The surface this binder covers is a patch of loops and neighbouring helices on a nuclear transport factor 2 family protein from Streptomyces. One loop mixes aromatic and positively charged side chains, a proline-rich stretch runs near the end of the chain, and the helices add mostly nonpolar surface.

The target sequence is: MAQSTPFRAAVEAGDLAALEALFTEDVRLYSPVKFRPFEGREMVLGLFGVLLRTFEDFHYVGELEGAARTNADDETAPAEALLFRTVVDGKQVHGMDLLQFDEDGKIKEFTVMVRPQSAAQAVQQAVYAGLVEAGLAPTPAQA

The starting design, a helical minibinder of 76 residues, is: SEEFSAEERAMVEEILREGALILRQLLRESGSNSEEAIEKALEKTKIYLEFQFPEPEYERLIDEVIRILRAYLRSR

The two are predicted to dock like this:
Amino acid sequence: MAQSTPFRAAVEAGDLAALEALFTEDVRLYSPVKFRPFEGREMVLGLFGVLLRTFEDFHYVGELEGAARTNADDETAPAEALLFRTVVDGKQVHGMDLLQFDEDGKIKEFTVMVRPQSAAQAVQQAVYAGLVEAGLAPTPAQA
Amino acid sequence: SEEFSAEERAMVEEILREGALILRQLLRESGSNSEEAIEKALEKTKIYLEFQFPEPEYERLIDEVIRILRAYLRSR
């Protein structure tokens, strides 16, 4: 059974409590919307609450297993790449979730990549708006 | 304290201006001067700046801006 199976089940169920149990306390999520990661289990869970409301018709279409060096420590860790499809604000998104696990099978790094460029822009706009609604980011100053 | 080039110092000033505006807005909205409210406002300001200045070369500049803002608030 793949180490990602509980994560996929939690995402499909929209189960934030199940997701919380799967992350390390110091988990880092490397998002396509800004270079610096979202850090810590509380922040990453807040982001997942936004993502679950933002991504429409979300589903996985493939899985690859292997190992990859982490971003934080450059250490080789067990890894799975989960290929997905979704719709954000009417735009089709093709994406990949790269999950990297610690020795207990918890997710310590989570990297999201999306295509094409216009979908990435839609994701950025929708994610920031969702973070504002969740109280995790400020309303932008008036231009 | 970090060593910054003249170009980097000019960018810190630009980022600081943006961050100060957002921080002032957040503190007015919270209605509180507690250390908890200040740190929460700084955390949100950092998220905003990371979205506005998303390139990796801005990371240490944003850290410097947050340090400056925190020091200013602690001196009041």

Every structure and every verdict on binding here comes from computation, with no experimental measurement behind it. Each step makes one or more swaps in the baseline, the best design so far, and is judged against it.

We begin with L26F, in the binder's first helix, where leucine rests against the target's Pro138. Swap in the phenylalanine and the design ends up a weaker predicted binder. The new ring holds no steady contact with the target, which suggests that it is harder to seat beside the proline than a branched aliphatic side chain.

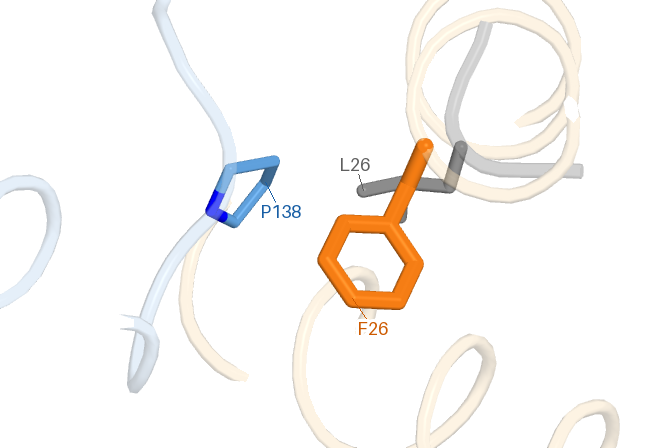
L26F beside the target's Pro138, with the old side chain in gray, the new one in orange and target residues in blue. Each close-up shows one of several predicted models, with close polar atoms joined by dashes; some don't hold up in repeat predictions, and the text doesn't count them.

K44W replaces a lysine in the second helix that hydrogen-bonds to the backbone of the target's Gly135. Introduced into the baseline, it produces a large loss in predicted binding. The tryptophan lies against the target's Gly135, Ala137 and Pro138, but the hydrogen bond is gone. The bulky ring may fit this loop poorly: touching more residues does not guarantee a better interface.

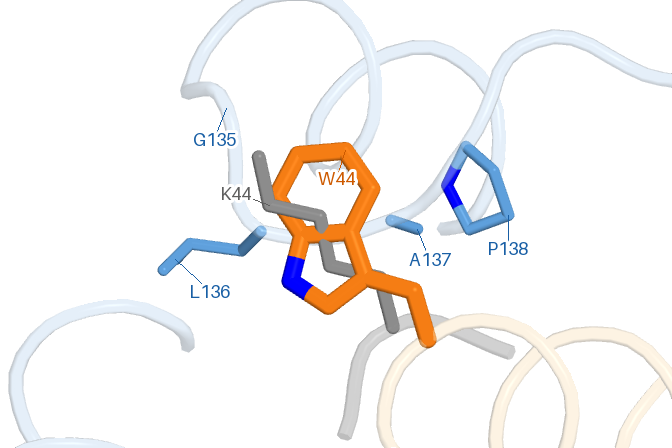
K44W with the target's Gly135, Leu136, Ala137 and Pro138.

Next is E59V, in the third helix. The glutamate touches the target's Phe35 and Arg36, making both a salt bridge and a backbone hydrogen bond to the arginine. The predicted outcome is a gain of affinity, and this design becomes the baseline. Valine keeps only the Phe35 contact, and the binder's Glu50 also loses its bridge to Arg36. Meanwhile, binder Ile47 reaches target Phe38, and binder Pro54 reaches target Lys34. A small shift toward closer packing may outweigh the lost charge pairs.

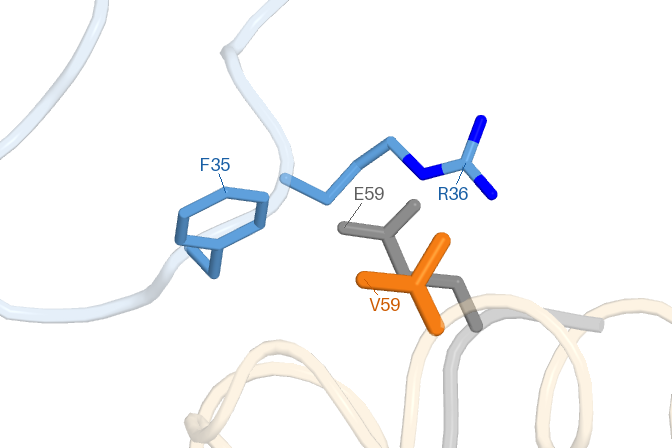
E59V with the target's Phe35 and Arg36.

E3T changes a glutamate near the binder's N-terminus that has no lasting contact with the target. Under this swap, predicted binding is essentially unaffected. Threonine makes no steady contact either, as expected away from the interface, and the baseline stays.

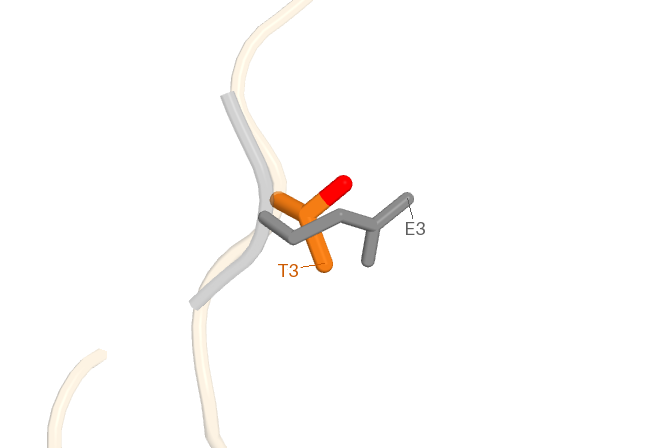
E3T, with no target residue near enough to be drawn.

Y48F removes the hydroxyl from a second-helix tyrosine that lies against the target's Pro138 and Pro140. The variant's affinity is estimated to be close to that of the baseline. Phenylalanine touches the same prolines, so the ring probably does the work, as is common where aromatics meet proline. Tyrosine is retained.

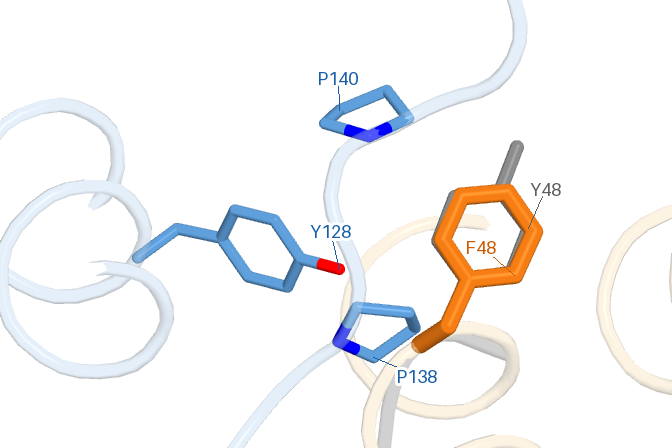
Y48F with the target's Tyr128, Pro138 and Pro140.

The next step combines Q25M, F51N, E55I and V59I. The binder's Gln25 hydrogen-bonds to the backbone of target Thr139, while its Glu55 grazes target Phe35 and its Val59 leans on that ring. Binder Phe51 nestles among the target's Val33, Lys34, Phe38, Gln124, Tyr128 and Leu131, with a backbone hydrogen bond to Gln124. Together these mutations severely compromise predicted affinity, and the binder can no longer be placed reliably. A small polar asparagine in that largely nonpolar pocket is a natural suspect, but the swaps are not tested separately.

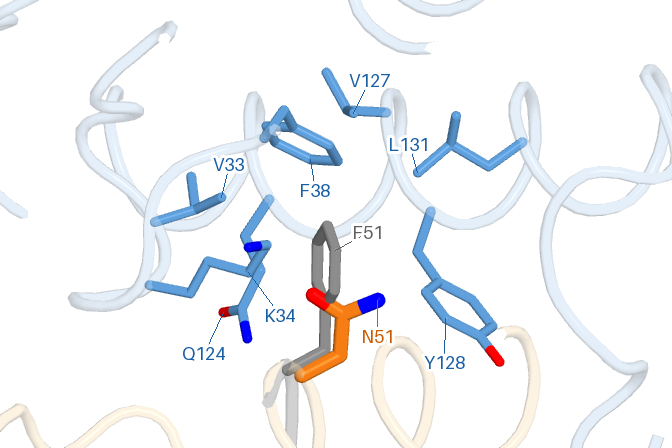
F51N, with the variant laid onto the earlier design's pose, among the target's Val33, Lys34, Phe38, Gln124, Val127, Tyr128 and Leu131.

Now take L26I, I47M, E50D and P54L. In the baseline, Leu26 touches target Pro138 and Ile47 touches target Phe38. Glu50 lies against the target's Lys34 and Arg36, salt-bridging the lysine. Pro54, in a binder loop, contacts Lys34 and shares a backbone hydrogen bond with target Phe35. Swap in all four and the design ends up a stronger predicted binder, so all are carried into the new baseline.

Ile26 keeps the proline contact, and Met47 spreads across the target's Lys34, Phe38, Met43, Leu131 and Ala137. Asp50 bridges both Lys34 and Arg36, while Leu54 only skims the surface. The binder's Lys46 and Val59 now meet Arg36, the valine with a backbone hydrogen bond, although Lys44 and Phe51 lose their hydrogen bonds. A flexible methionine filling nonpolar space and a well-placed acid are plausible reasons for the gain, but the credit belongs to the set.

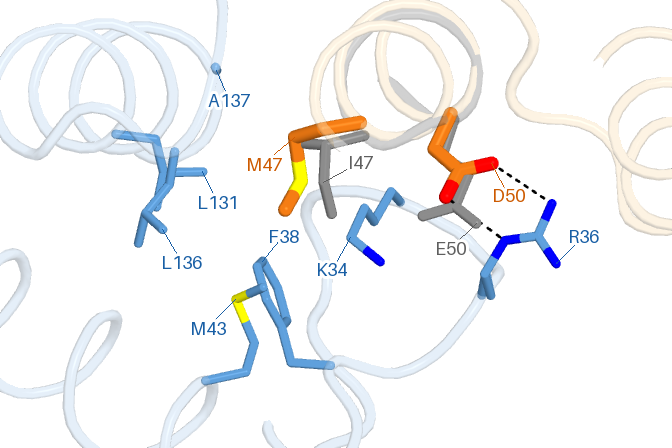
I47M and E50D with the target's Lys34, Arg36, Phe38, Met43, Leu131, Leu136 and Ala137.

D50V replaces the aspartate that pairs with the target's Lys34 and Arg36. Introduced into the baseline, it produces a large loss in predicted binding, and no dependable bound arrangement emerges. Valine cannot form salt bridges, so the likely cost is leaving both positive groups without this partner.

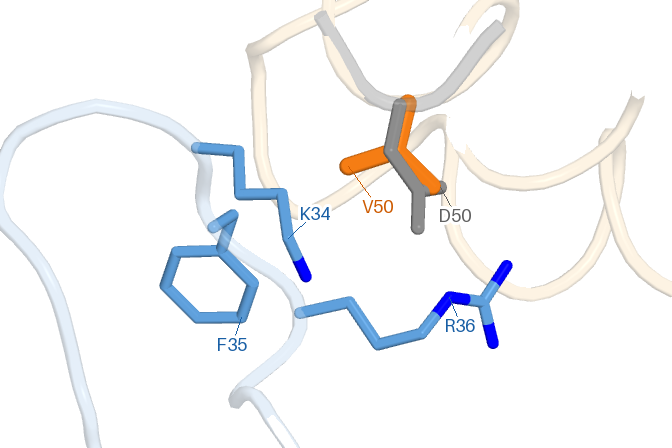
D50V, with the variant laid onto the earlier design's pose, near the target's Lys34, Phe35 and Arg36.

Another step groups Y48L, D50V, P56D and I62Y. The binder's Tyr48 covers target Pro138 and Pro140, and its Asp50 holds the salt bridges. In its third helix, Pro56 touches target Phe35 and Ile62 brushes target Arg36. The predicted outcome is a steep loss of affinity, with the binder's placement uncertain. D50V does this by itself, so we learn little about the other swaps.

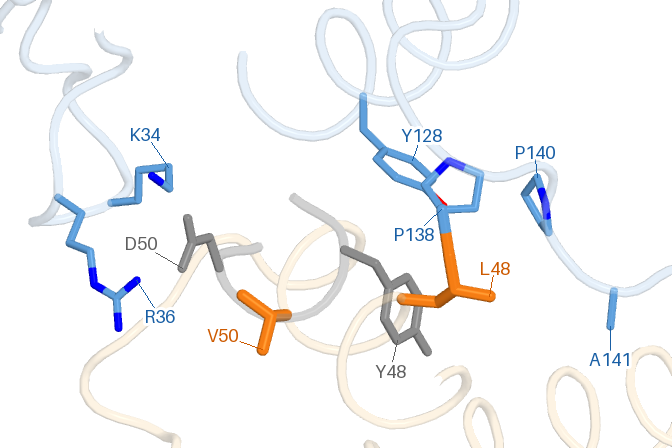
Y48L and D50V with the target's Lys34, Arg36, Tyr128, Pro138, Pro140 and Ala141.

Consider M47E, D50E, F51W and V59E. These alter the methionine on the nonpolar patch around target Phe38, the bridging aspartate, the phenylalanine in the pocket and the valine against target Arg36. Under these swaps, predicted binding is much worse. Glu47 trades the methionine's packing for a salt bridge to target Lys34. Glu50 keeps both bridges, and Glu59 adds one to Arg36. Trp51 stays in the pocket, gaining the target's Val127 but losing its Phe38. Extra charge pairs apparently cannot make up for disturbed nonpolar packing, though no single swap can be blamed.

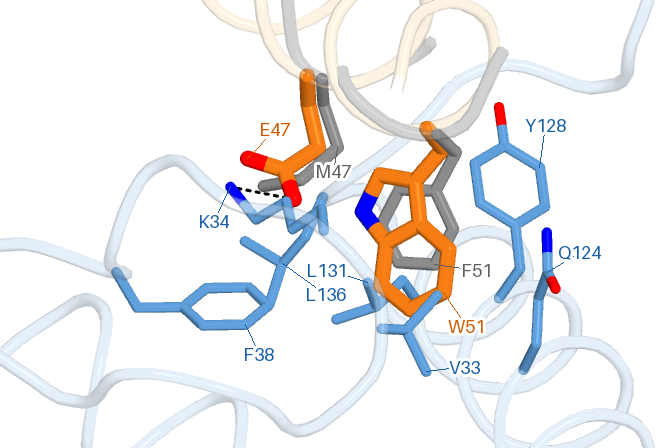
F51W and M47E with the target's Val33, Lys34, Phe38, Gln124, Tyr128, Leu131 and Leu136.

We turn to I22V, I26Y, D50N and P56E. The binder's Ile22 and Ile26 both touch target Pro138, with Ile22 also reaching Ala141. Its Asp50 pairs with the basic residues, and its Pro56 meets target Phe35. This variant's affinity is estimated to be far lower than that of the baseline. Val22 keeps only Ala141, Tyr26 retains Pro138 and hydrogen-bonds to the backbone of target Thr139, and Glu56 still touches Phe35. Asn50 hydrogen-bonds to Arg36 but lets go of Lys34. The missing charge is a likely contributor, though the other swaps may share the cost.

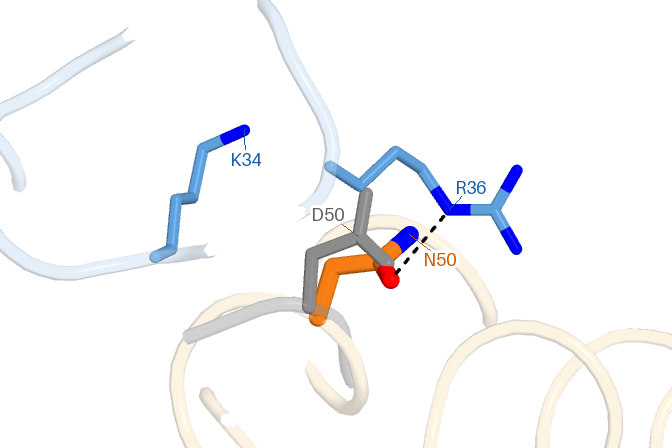
D50N with the target's Lys34 and Arg36.

D50K reverses the charge of the residue that bridges the target's Lys34 and Arg36. The mutation badly compromises predicted affinity, and the model finds no convincing way to seat the binder. A lysine facing two positive side chains presumably replaces attraction with repulsion.

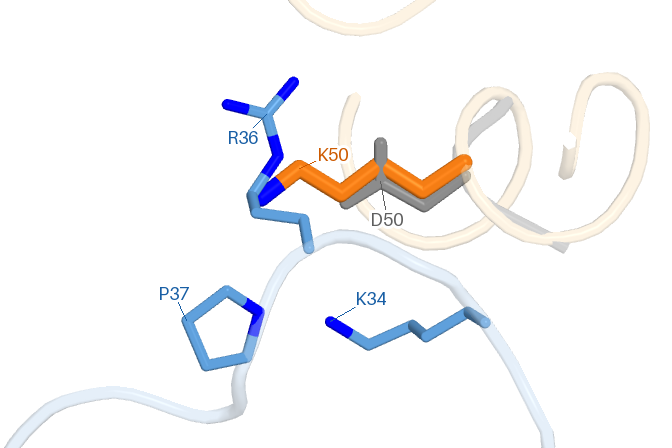
D50K, with the variant laid onto the earlier design's pose, near the target's Lys34, Arg36 and Pro37.

K44V, K46Y, Y48L and F51W all fall in the binder's second helix. Lys44 only grazes the target's Gly135 to Pro138 stretch, and Lys46 lies against target Arg36 despite their like charges. Tyr48 covers the prolines and Phe51 fills the pocket. Swap in this set and the design ends up a far weaker predicted binder, without a trustworthy position on the target. Changing both aromatic contacts at once may be too disruptive, but there are no reliable new contacts to check that against.

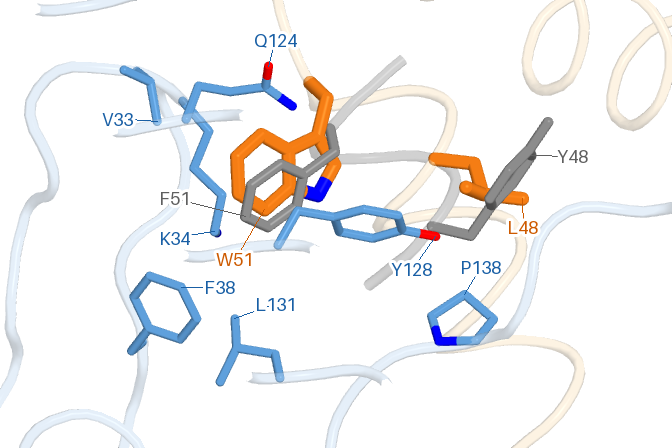
F51W and Y48L with the target's Val33, Lys34, Phe38, Gln124, Tyr128, Leu131 and Pro138.

K44L, K46Y, D50A and F51T change those same two lysines, along with the bridging aspartate and the pocket phenylalanine. Introduced into the baseline, they produce a large loss in predicted binding. Leu44 settles against the target's Leu136, Ala137 and Pro138, and Tyr46 hydrogen-bonds to its Arg36. However, Ala50 hardly reaches target Lys34, Thr51 touches only target Tyr128, and the binder's Met47 loses Lys34 and Leu131. Gains at the edge probably cannot offset a hollowed-out centre.

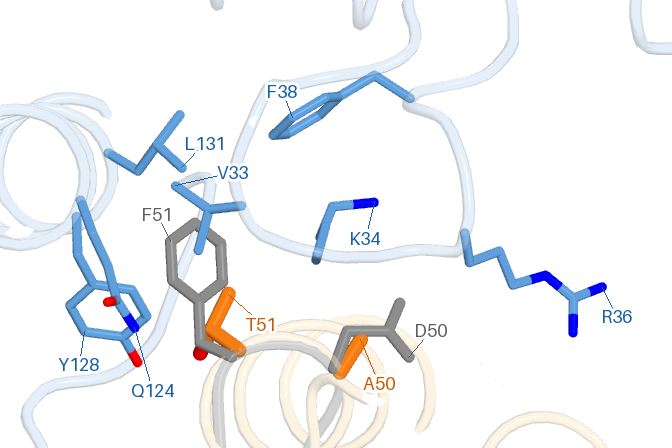
F51T and D50A with the target's Val33, Lys34, Arg36, Phe38, Gln124, Tyr128 and Leu131.

D50Y puts an aromatic ring in place of the aspartate paired with the target's Lys34 and Arg36. The predicted outcome is a large loss of affinity. Tyrosine still touches both residues and hydrogen-bonds to the arginine, but the salt bridges vanish, as do the binder's Lys46 contact and Val59 hydrogen bond with Arg36. Taken with the valine and lysine results, this suggests that contact alone is not enough and that the site needs negative charge.

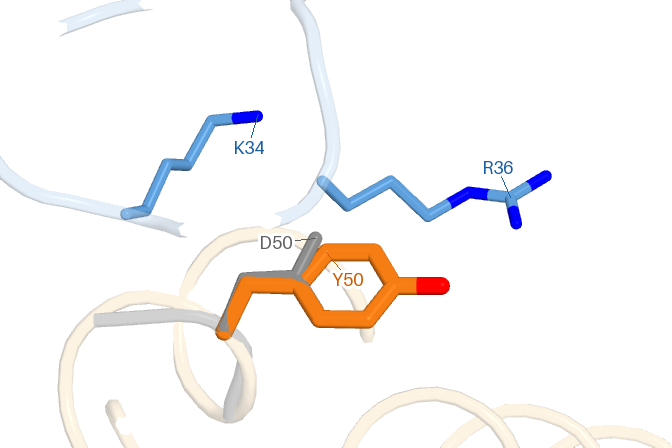
D50Y with the target's Lys34 and Arg36.

E43A shortens a glutamate in the binder's second helix that makes no steady contact with the target. Under this swap, predicted binding is about the same, and the baseline stays. Alanine does not engage the target either, and it suits a helix, so there is probably little to gain or lose.

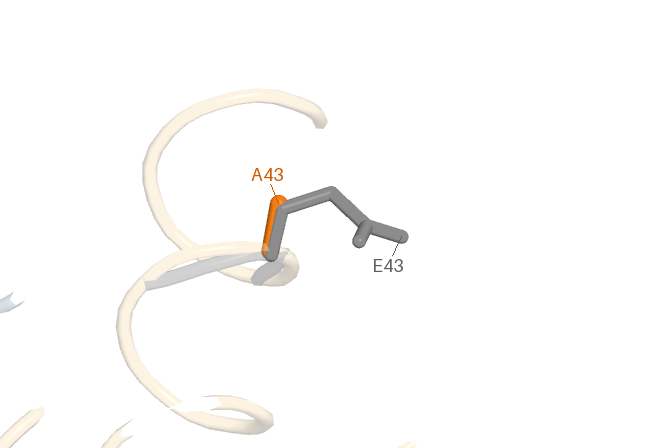
E43A, with no target residue close enough to be shown.

P56A replaces the binder proline that rests against the target's Phe35. The variant's affinity is estimated to be close to that of the baseline, so the swap is not adopted. Alanine keeps the contact, suggesting that a small nonpolar side chain is sufficient here.

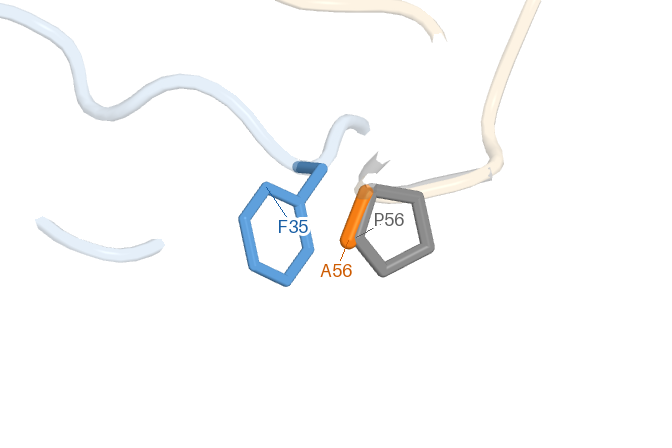
P56A with the target's Phe35.

The best design overall therefore carries L26I, I47M, E50D, P54L and E59V. It is predicted to bind far better than the starting design, and its interface is modelled with confidence.

Its sequence is: SEEFSAEERAMVEEILREGALILRQILRESGSNSEEAIEKALEKTKMYLDFQFLEPEYVRLIDEVIRILRAYLRSR

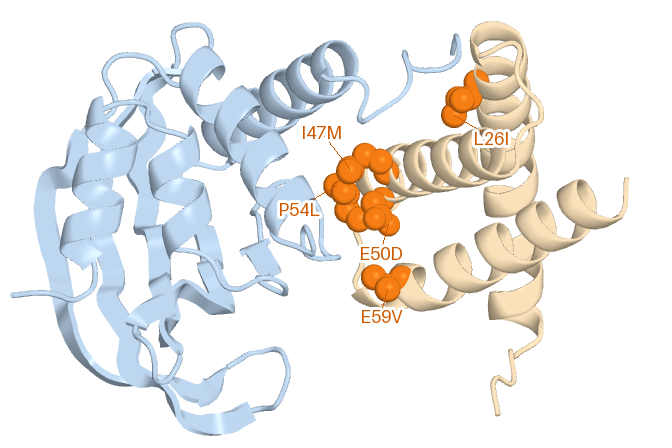
The whole final complex, with the target in pale blue, the binder in pale orange and the side chains that differ from the start as orange spheres.

What does this target want from a binder? The predictions most clearly favor an acid at binder position 50, facing the target's Lys34 and Arg36. Aspartate bridges both in the best design, and every neutral or positive replacement tried, alone or in a group, fares far worse. Beside it, they favor nonpolar packing, with Met47 reaching the target's Phe38, Met43 and Leu131, and Phe51 filling the pocket that includes Val33, Phe38 and Tyr128. The evidence for these two binder residues comes from combined swaps and is less direct.

Along the target's proline-rich stretch, the predictions favor an aliphatic side chain at binder position 26 and accept either tyrosine or phenylalanine at 48, with the binder's Ile22 and Gln25 adding packing and a hydrogen bond to the target backbone. Near the target's Phe35 and Arg36, they accept proline or alanine at binder position 56 and prefer valine to glutamate at 59, while binder Asp63 supplies a further salt bridge to the arginine. They argue against losing the charge at 50, placing phenylalanine at 26 or tryptophan at 44, and trading central nonpolar packing for extra charge pairs.